# Swapping side chains on an antibody Fv against a BrnT family toxin

The target, a BrnT family toxin: MRVEGFLWDDDNVEHIARHDVYPFEVEEVFEARNYTYRVKGKRGDERFVTLGQTLDSRYLTVVWALREKLVYVITARDSTQSERRLLQKRGKGRR

The starting Fv: VH: QVQLQQSGTELMRPGASVKISCKAFGYTFTNGIINWMKQRPGQGLDWIGYIRPSNRKATNNRKFKGKATLTVDRSSSTAYMELSSLTSEDSAVYYCARLGASLIAFAYWGQGTLVTVSA VL: DIVLTQSPTYLAVSLGQRATISCRASESVRLSFVDLVHWYQQKPGQPPKLLIYRASKLASGIPARFSGSGSRTDFTLTINPVETDDVATYYCQQLLKRPVTFGSGTKLEIK

Structure prediction before any mutation:
């Protein structure tokens, strides 16, 4: 899936900061080798999960929704070991 | 209440190494990033780098690669910065500061550690 | 690296008047609706103190006579009215990308 950028507001910036995740880290994940798959949200809405690494090798799991070709980040956190292995196996793309 | 307490003044000779501490109080140490800044007398602030206590990984400004080494001890809630191969250019006040919580800004700073390197 | 240029370097203002300090970034520091620029006050012998975060938000415990404005590349710290306690050096700082950078500073004095 191709996206045209990010939609950052005070709400999602503040939300991911509670997990010690910052916008530049999320953007680094999308710019590099990553793996994205679709999931259903709690209300049945379409959501996406992106697995990737920051430039300093922090593994992140980003949950987001598509809003008019932009990534609206819902949450972001450190990846689990199984998520890291999935990225290694299925990761695509390059910066 | 959140507090960062730094170790005291260091009087050093050229070529030596020094290790500065920054002890955290009043919050969960693994929640947040400890940043380090250098300030020479009468001058502005240079960002040295940061370390994430939760995974012990550090990122340095390339201007300080090989000069500054950042570590943490989670059991004592303390961050450390070691400066190697000291020269007079390393004479400065060094600050630690916490990046975390919803502000995404340095709301909490240590009191500073003066390092003086005599010629 | 994002370079932050502050002006003026030195600023003398009469008590009760308005002080205006500029910070210009070499490239945009804006992410959609968020500007990742902050303002700090520093008095001699003290660490910097956060005044304004994300361009315009007043930090806890800071008097309302401090305000921030601007977006993308041009930011302003305003102190109105200036009081004797405001004698200090002021820094802007960006947190958009690494390396983290600070402005060169503006020293405020009372005429």
């Amino acid at each position: 899936m191709r996206v045209e950028g990010f939609l950052w507001d005070d709400d999602n910036v503040e939300h991911i900061a509670r997990h010690d995740v910052y916008p530049f880290e999320v953007e680094e994940v999308f710019e590099a080798r990553n793996y994205t798959y679709r999931v259903k949200g709690k209300r049945g809405d379409e959501r996406f999960v992106t697995l990737g690494q920051t430039l300093d090798s922090r593994y992140l799991t980003v949950v987001w929704a598509l809003r008019e070709k932009l990534v609206y980040v819902i949450t972001a956190r450190d990846s689990t070991q199984s998520e890291r292995r999935l990225l290694q196996k299925r990761g695509k793309g390059r910066r | 209440q959140v507090q960062l307490q730094q170790s005291g003044t260091e009087l050093m000779r050229p070529g030596a190494s020094v290790k500065i501490s920054c002890k955290a109080f009043g919050y969960t140490f693994t929640n947040g990033i400890i940043n380090w800044m250098k300030q020479r007398p009468g001058q502005g602030l240079d960002w040295i780098g940061y370390i994430r206590p939760s995974n012990r990984k550090a990122t340095n400004n390339r201007k300080f690669k090989g000069k500054a080494t950042l570590t943490v001890d989670r059991s004592s809630s303390t961050a450390y910065m070691e400066l190697s191969s000291l020269t007079s250019e390393d004479s400065a006040v060094y600050y630690c500061a916490r990046l975390g919580a919803s502000l995404i800004a340095f709301a909490y700073w240590g009191q500073g550690t003066l390092v003086t390197v005599s010629a | 690296d994002i370079v932050l240029t502050q002006s003026p370097t030195y600023l003398a203002v009469s008590l009760g008047q308005r002080a205006t300090i500029s910070c210009r970034a070499s490239e945009s520091v804006r992410l959609s609706f968020v500007d990742l620029v902050h303002w700090y006050q520093q008095k001699p012998g003290q660490p910097p103190k956060l005044l304004i975060y994300r361009a315009s938000k007043l930090a806890s415990g800071i008097p309302a006579r401090f305000s921030g404005s601007g977006s993308r590349t041009d930011f302003t710290l305003t102190i109105n009215p200036v009081e004797t306690d405001d004698v200090a050096t002021y820094y802007c700082q960006q947190l958009l990308k690494r390396p983290v950078t600070f402005g060169s500073g503006t020293k405020l004095e009372i005429k």

The site ran along target Phe6 to Glu28, mixing carboxylates with hydrophobic side chains, and took in target Leu55 to Arg58. The heavy chain sat around target Asp20 and Tyr22, while light-chain CDR1 lay along the loop holding target Trp8. Numbering is sequential along each chain, not Kabat.

All structures were computed, and effects on binding were judged from those models, not measured. Each round started from the baseline, the best design up to then.

## Round 1: aspartate in place of heavy-chain Asn31, heavy-chain Leu99 and light-chain Val34

Predicted binding moved downward. Heavy-chain Asn31 had grazed target Asp20, heavy-chain Leu99 had rested on target Tyr22, and light-chain Val34 on target Asp9. The variant could not be placed reliably, so repulsion from this acidic surface is only an inference.

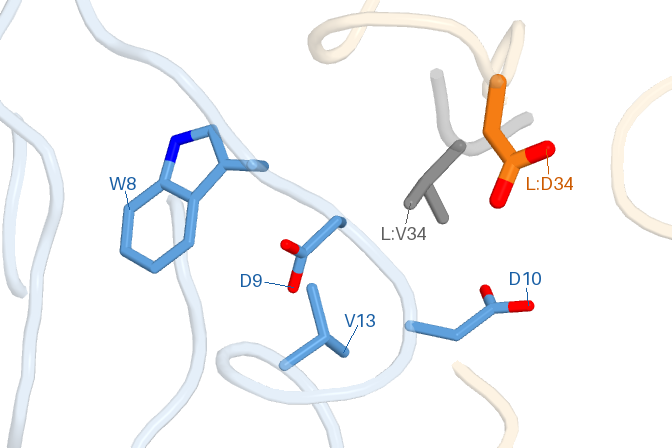
Aspartate in place of light-chain Val34 near target Asp9 and Asp10, with the old side chain gray, the new one orange and target residues blue. Throughout, dashed lines are the polar contacts of just the one model drawn; the text counts only contacts that most of the models share.

## Round 2: serine in place of heavy-chain Asn31, glutamate in place of heavy-chain Ser102

Think of this pair as neutral for predicted binding. Heavy-chain Glu102 traded serine's contact with target Glu14 for a salt bridge to target Arg18, while position 31 still only brushed target Asp20. Salt bridges often just repay the cost of desolvating their charges, which may apply here. Neither swap was kept.

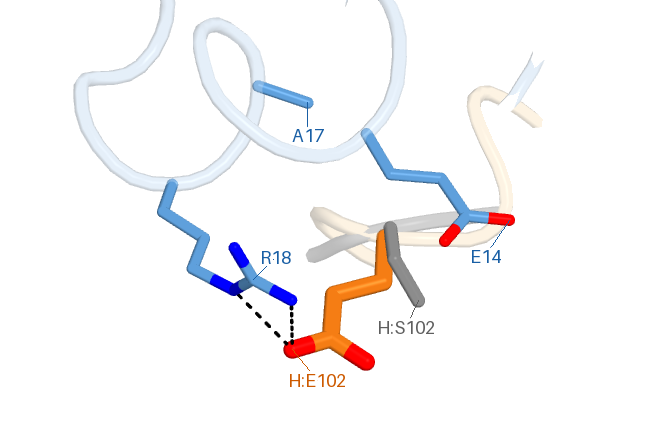
Glutamate in place of heavy-chain Ser102, with target Glu14, Ala17 and Arg18.

## Round 3: on the heavy chain, glutamate in place of Tyr50, methionine in place of Arg52, aspartate in place of Asn55

In silico, affinity fell far below the baseline. Heavy-chain Arg52 had formed a salt bridge with target Glu25 and hydrogen-bonded to the backbone of target Asp20, whereas Tyr50 and Asn55 had made only glancing contacts. No dependable pose emerged. Removing a cation while adding acids probably suited the site poorly.

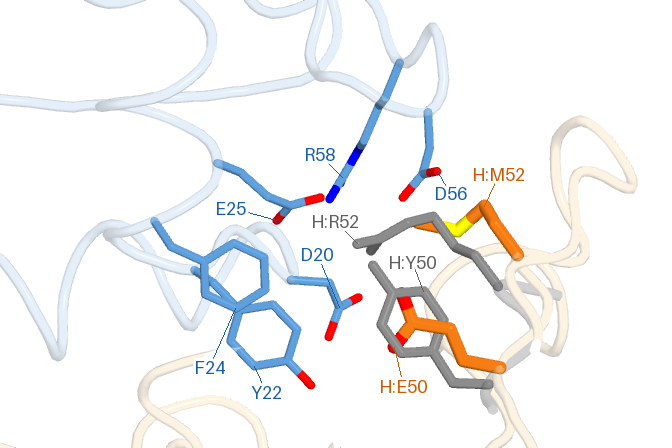
Methionine in place of heavy-chain Arg52 and glutamate in place of heavy-chain Tyr50, with target Asp20, Glu25, Asp56 and Arg58.

## Round 4: alanine in place of heavy-chain Ile33, threonine in place of heavy-chain Asn55 and light-chain Ser32

Modelled binding stayed about level, and the baseline stood. Light-chain Thr32 kept serine's hydrogen bonds to the backbone of target Phe6 and Trp8, as another small hydroxyl residue might. Heavy-chain Ala33 gave up packing against target Tyr22, and the backbone hydrogen bond to target Asp20 shifted to it from heavy-chain Gly32.

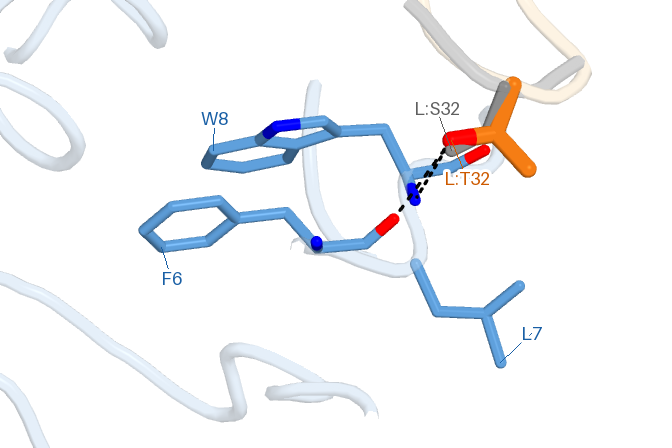
Threonine in place of light-chain Ser32, with target Phe6, Leu7 and Trp8.

## Round 5: on the heavy chain, tryptophan in place of Tyr50, glutamine in place of Arg52, aspartate in place of Leu99

This set was a large downgrade to predicted binding. The model offered no trustworthy pose. Glutamine cannot reproduce arginine's salt bridge to target Glu25, and heavy-chain Asp99 again put an acid where leucine had met target Tyr22. Either could have hurt, as could the bulkier tryptophan.

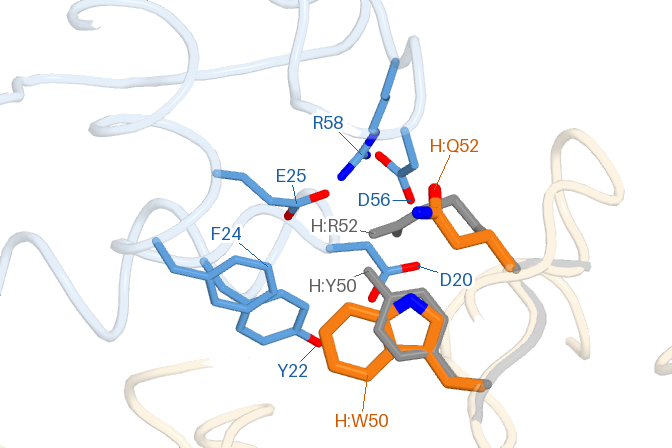
Glutamine in place of heavy-chain Arg52 and tryptophan in place of heavy-chain Tyr50, overlaid on the baseline pose near target Tyr22, Glu25 and Asp56.

## Round 6: serine in place of heavy-chain Asn55, alanine in place of heavy-chain Leu99

Computed affinity was on par with the baseline, which was retained. Neither new residue held a consistent target contact. Heavy-chain Leu99's packing against target Tyr22 therefore seemed dispensable, as did heavy-chain Asn55's faint contact with target Arg58.

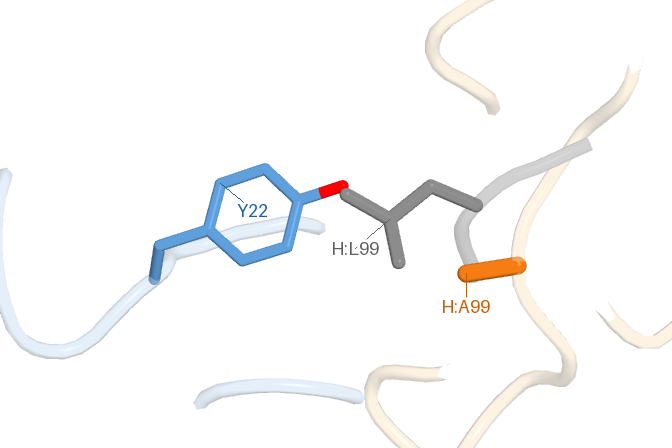
Alanine in place of heavy-chain Leu99, with target Tyr22.

## Round 7: asparagine in place of heavy-chain Leu99, phenylalanine in place of light-chain Leu36, arginine in place of light-chain Lys97

Predicted binding moved sharply upward, and this became the baseline. Heavy-chain Asn99 exchanged packing against target Tyr22 for a hydrogen bond to target Asp20; an amide can donate to a carboxylate that aspartate would repel. Light-chain Phe36 reached target Val13 and Pro23, hydrophobic surface that leucine had not engaged. Light-chain Arg97 merely skimmed target Phe24. Asn99 and Phe36 looked the likelier contributors, but neither was tested alone.

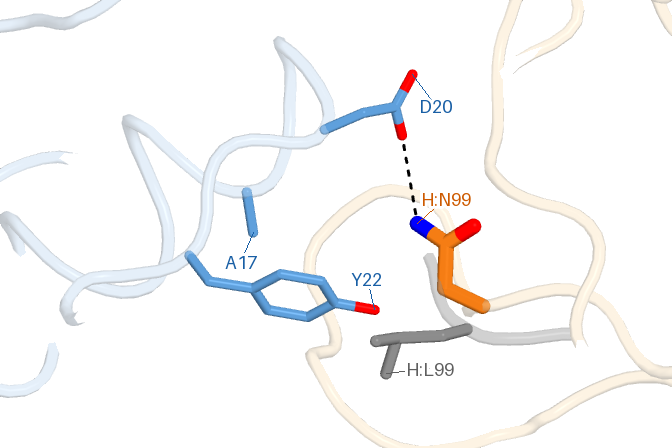
Asparagine in place of heavy-chain Leu99, with target Ala17, Asp20 and Tyr22.

## Round 8: leucine in place of heavy-chain Tyr50, asparagine in place of light-chain Leu31, isoleucine in place of light-chain Phe33

Count these swaps as a major downgrade to modelled binding. Light-chain Ile33 lost the backbone pairing with target Trp8, and neighbouring Ser32 lost its hydrogen bonds to the target backbone. Heavy-chain Leu50 kept little of tyrosine's contact with target Tyr22. A new hydrogen bond from light-chain Asn31 to target Glu27 apparently could not compensate.

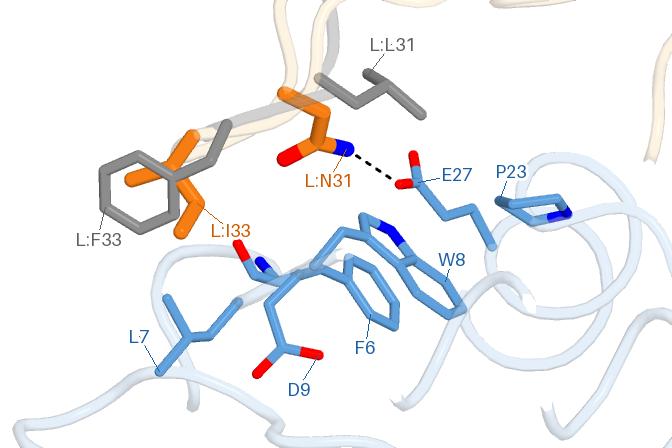
Asparagine in place of light-chain Leu31 and isoleucine in place of light-chain Phe33, with target Leu7, Trp8, Asp9 and Glu27.

## Round 9: on the light chain, tyrosine in place of Phe36, isoleucine in place of Lys57, valine in place of Leu96

In silico, affinity declined steeply from the baseline. The pose was too uncertain to read. Isoleucine cannot make lysine's salt bridge to target Asp10, and tyrosine's hydroxyl may have been unwelcome against target Val13 and Pro23. Light-chain Leu96 had hardly reached target Phe24.

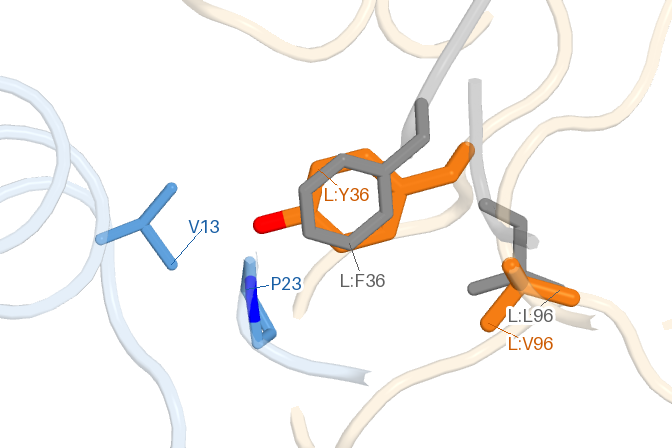
Tyrosine in place of light-chain Phe36 and valine in place of light-chain Leu96, with target Val13 and Pro23.

## Round 10: on the heavy chain, tyrosine in place of Gly32, proline in place of Ala101, asparagine in place of Ser102

The predicted direction for binding was upward, and all three swaps were kept. Heavy-chain Tyr32 lay against target Asp20, whose hydrogen bond moved to the backbone of heavy-chain Ile33. Heavy-chain Asn99 gained a hydrogen bond to target Tyr22. Heavy-chain Asn102 made only light contact and Pro101 nothing persistent, though proline may have stiffened the loop.

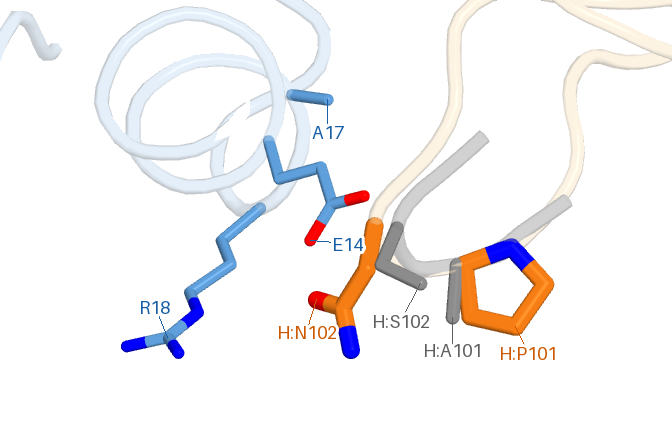
Asparagine in place of heavy-chain Ser102 and proline in place of heavy-chain Ala101, with target Glu14, Ala17 and Arg18.

## Round 11: alanine in place of heavy-chain Ile33, asparagine in place of light-chain Leu95

Think of this pair as an upgrade to predicted binding; both joined the baseline. Heavy-chain Ala33 kept the backbone bond to target Asp20 but released target Tyr22, which light-chain Asn95 now pressed against. Heavy-chain Arg52 gained a salt bridge to target Asp20 and recovered a hydrogen bond to its backbone, lost in round 10. Ala33 had also been in round 4's neutral set, so the gain may have depended on Asn95 or the changed background.

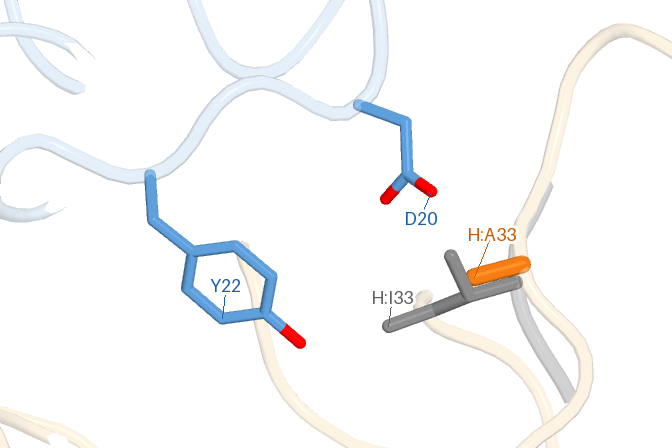
Alanine in place of heavy-chain Ile33, with target Asp20 and Tyr22.

## Round 12: histidine in place of heavy-chain Arg52, arginine in place of light-chain Ser32 and Asn95

Computed affinity dropped far below the baseline. No convincing complex was predicted. Histidine, shorter and mostly uncharged, was unlikely to preserve the salt bridges to target Asp20 and Glu25. The new arginines may have crowded target Trp8 and Tyr22, despite a charge that suits an acidic site.

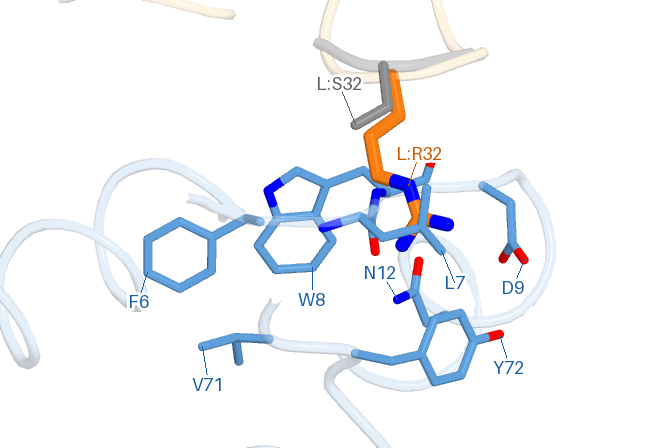
Arginine in place of light-chain Ser32, overlaid on the baseline pose near target Phe6, Leu7, Trp8 and Asp9.

## Round 13: threonine in place of heavy-chain Asn102, leucine in place of light-chain Ser32

Modelled binding went down. Light-chain Leu32 still contacted target Leu7 but, lacking a hydroxyl, lost the hydrogen bonds to target Phe6 and Trp8. Heavy-chain Thr102 lost the hydrogen bond that asparagine had by then formed with target Arg18. Both losses may have mattered.

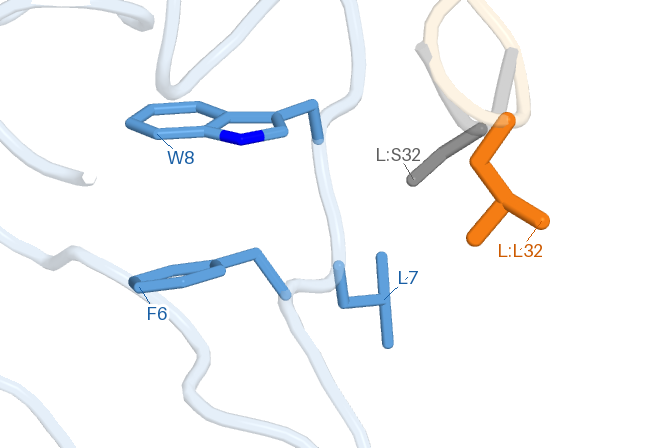
Leucine in place of light-chain Ser32, with target Phe6, Leu7 and Trp8.

## Round 14: leucine in place of heavy-chain Ser54 and Ile104, threonine in place of light-chain Leu96

These swaps were neutral for expected binding and were not kept. Heavy-chain Leu54 reached target Asp78, and heavy-chain Leu104 added target Val21 to its contacts with Ala17 and Tyr22. Light-chain position 96 stayed peripheral. The extra packing brought no evident benefit, and the contacts did not show why.

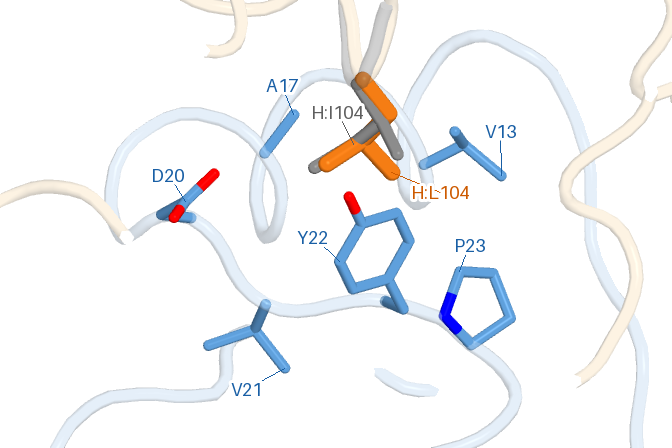
Leucine in place of heavy-chain Ile104, with target Ala17, Val21 and Tyr22.

## Round 15: leucine in place of heavy-chain Ser54, aspartate in place of light-chain Ala59

In silico, affinity roughly matched the baseline, which stayed. Heavy-chain Leu54 again met target Asp78, but a hydrocarbon probably gains little against a carboxylate. Light-chain Asp59 made no lasting target contact, which may explain why this acid was tolerated.

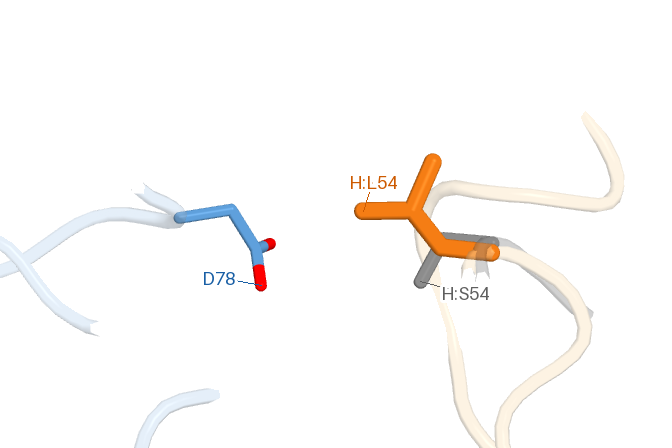
Leucine in place of heavy-chain Ser54, with target Asp78.

## Round 16: on the light chain, phenylalanine in place of Leu31, glutamate in place of Ser32, asparagine in place of Leu96

Predicted binding turned sharply downward. Light-chain Phe31 spread beyond target Trp8 onto Pro23, Phe24 and Glu27, while light-chain Asn96 remained marginal. However, light-chain Glu32 lost serine's hydrogen bonds, and neighbouring Phe33 lost its backbone pairing with target Trp8. As in round 8, new contacts seemed a poor trade for that network.

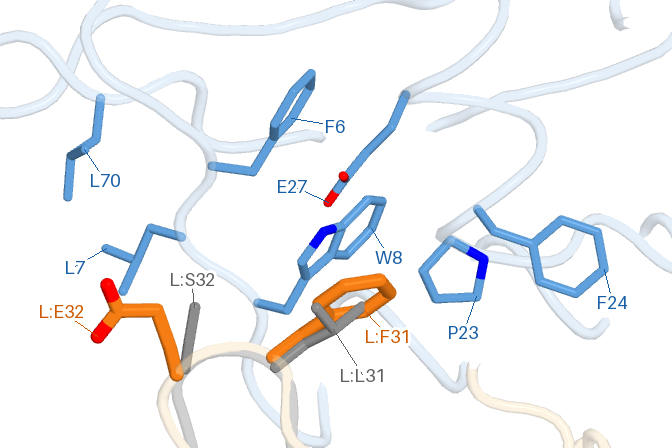
Phenylalanine in place of light-chain Leu31 and glutamate in place of light-chain Ser32, with target Phe6, Trp8, Pro23 and Phe24.

## The resulting design

The best design came from round 11, with predicted binding far better than the start. It carried heavy-chain Tyr32, Ala33, Asn99, Pro101 and Asn102, plus light-chain Phe36, Asn95 and Arg97, and its interface was modelled with confidence.

Its sequence: VH: QVQLQQSGTELMRPGASVKISCKAFGYTFTNYAINWMKQRPGQGLDWIGYIRPSNRKATNNRKFKGKATLTVDRSSSTAYMELSSLTSEDSAVYYCARNGPNLIAFAYWGQGTLVTVSA VL: DIVLTQSPTYLAVSLGQRATISCRASESVRLSFVDFVHWYQQKPGQPPKLLIYRASKLASGIPARFSGSGSRTDFTLTINPVETDDVATYYCQQNLRRPVTFGSGTKLEIK

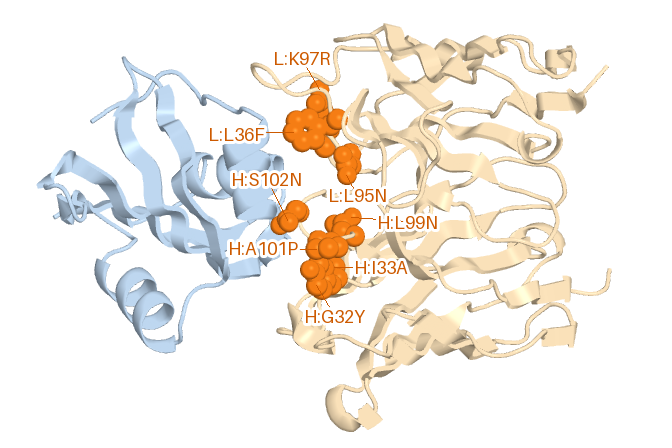
The whole final complex, with the target pale blue, the binder pale orange and side chains that differ from the start as orange spheres.

## What this target wants

On the light chain, the predictions favored a small hydroxyl residue at 32 beside Phe33, preserving hydrogen bonds to the backbone of target Phe6 and Trp8. They also favored light-chain Phe36 over target Val13 and Pro23, and light-chain Asn95 against target Tyr22. Light-chain Arg54, Lys57 and Arg98 supplied positive partners for target Asp10, Glu14, Glu28 and Asp56.

On the heavy chain, they favored Arg52 bridging target Asp20 and Glu25, and a neutral amide at 99 bonding to target Asp20 and Tyr22. Heavy-chain Tyr32 and Ala33 also engaged target Asp20, with an aliphatic residue at heavy-chain 104 covering target Ala17 and Tyr22.

The predictions went against sets that replaced heavy-chain Arg52, put a large residue at light-chain 32, or added aspartate at heavy-chain 99 or light-chain 34. Because swaps always came in groups, each of these preferences remains an inference.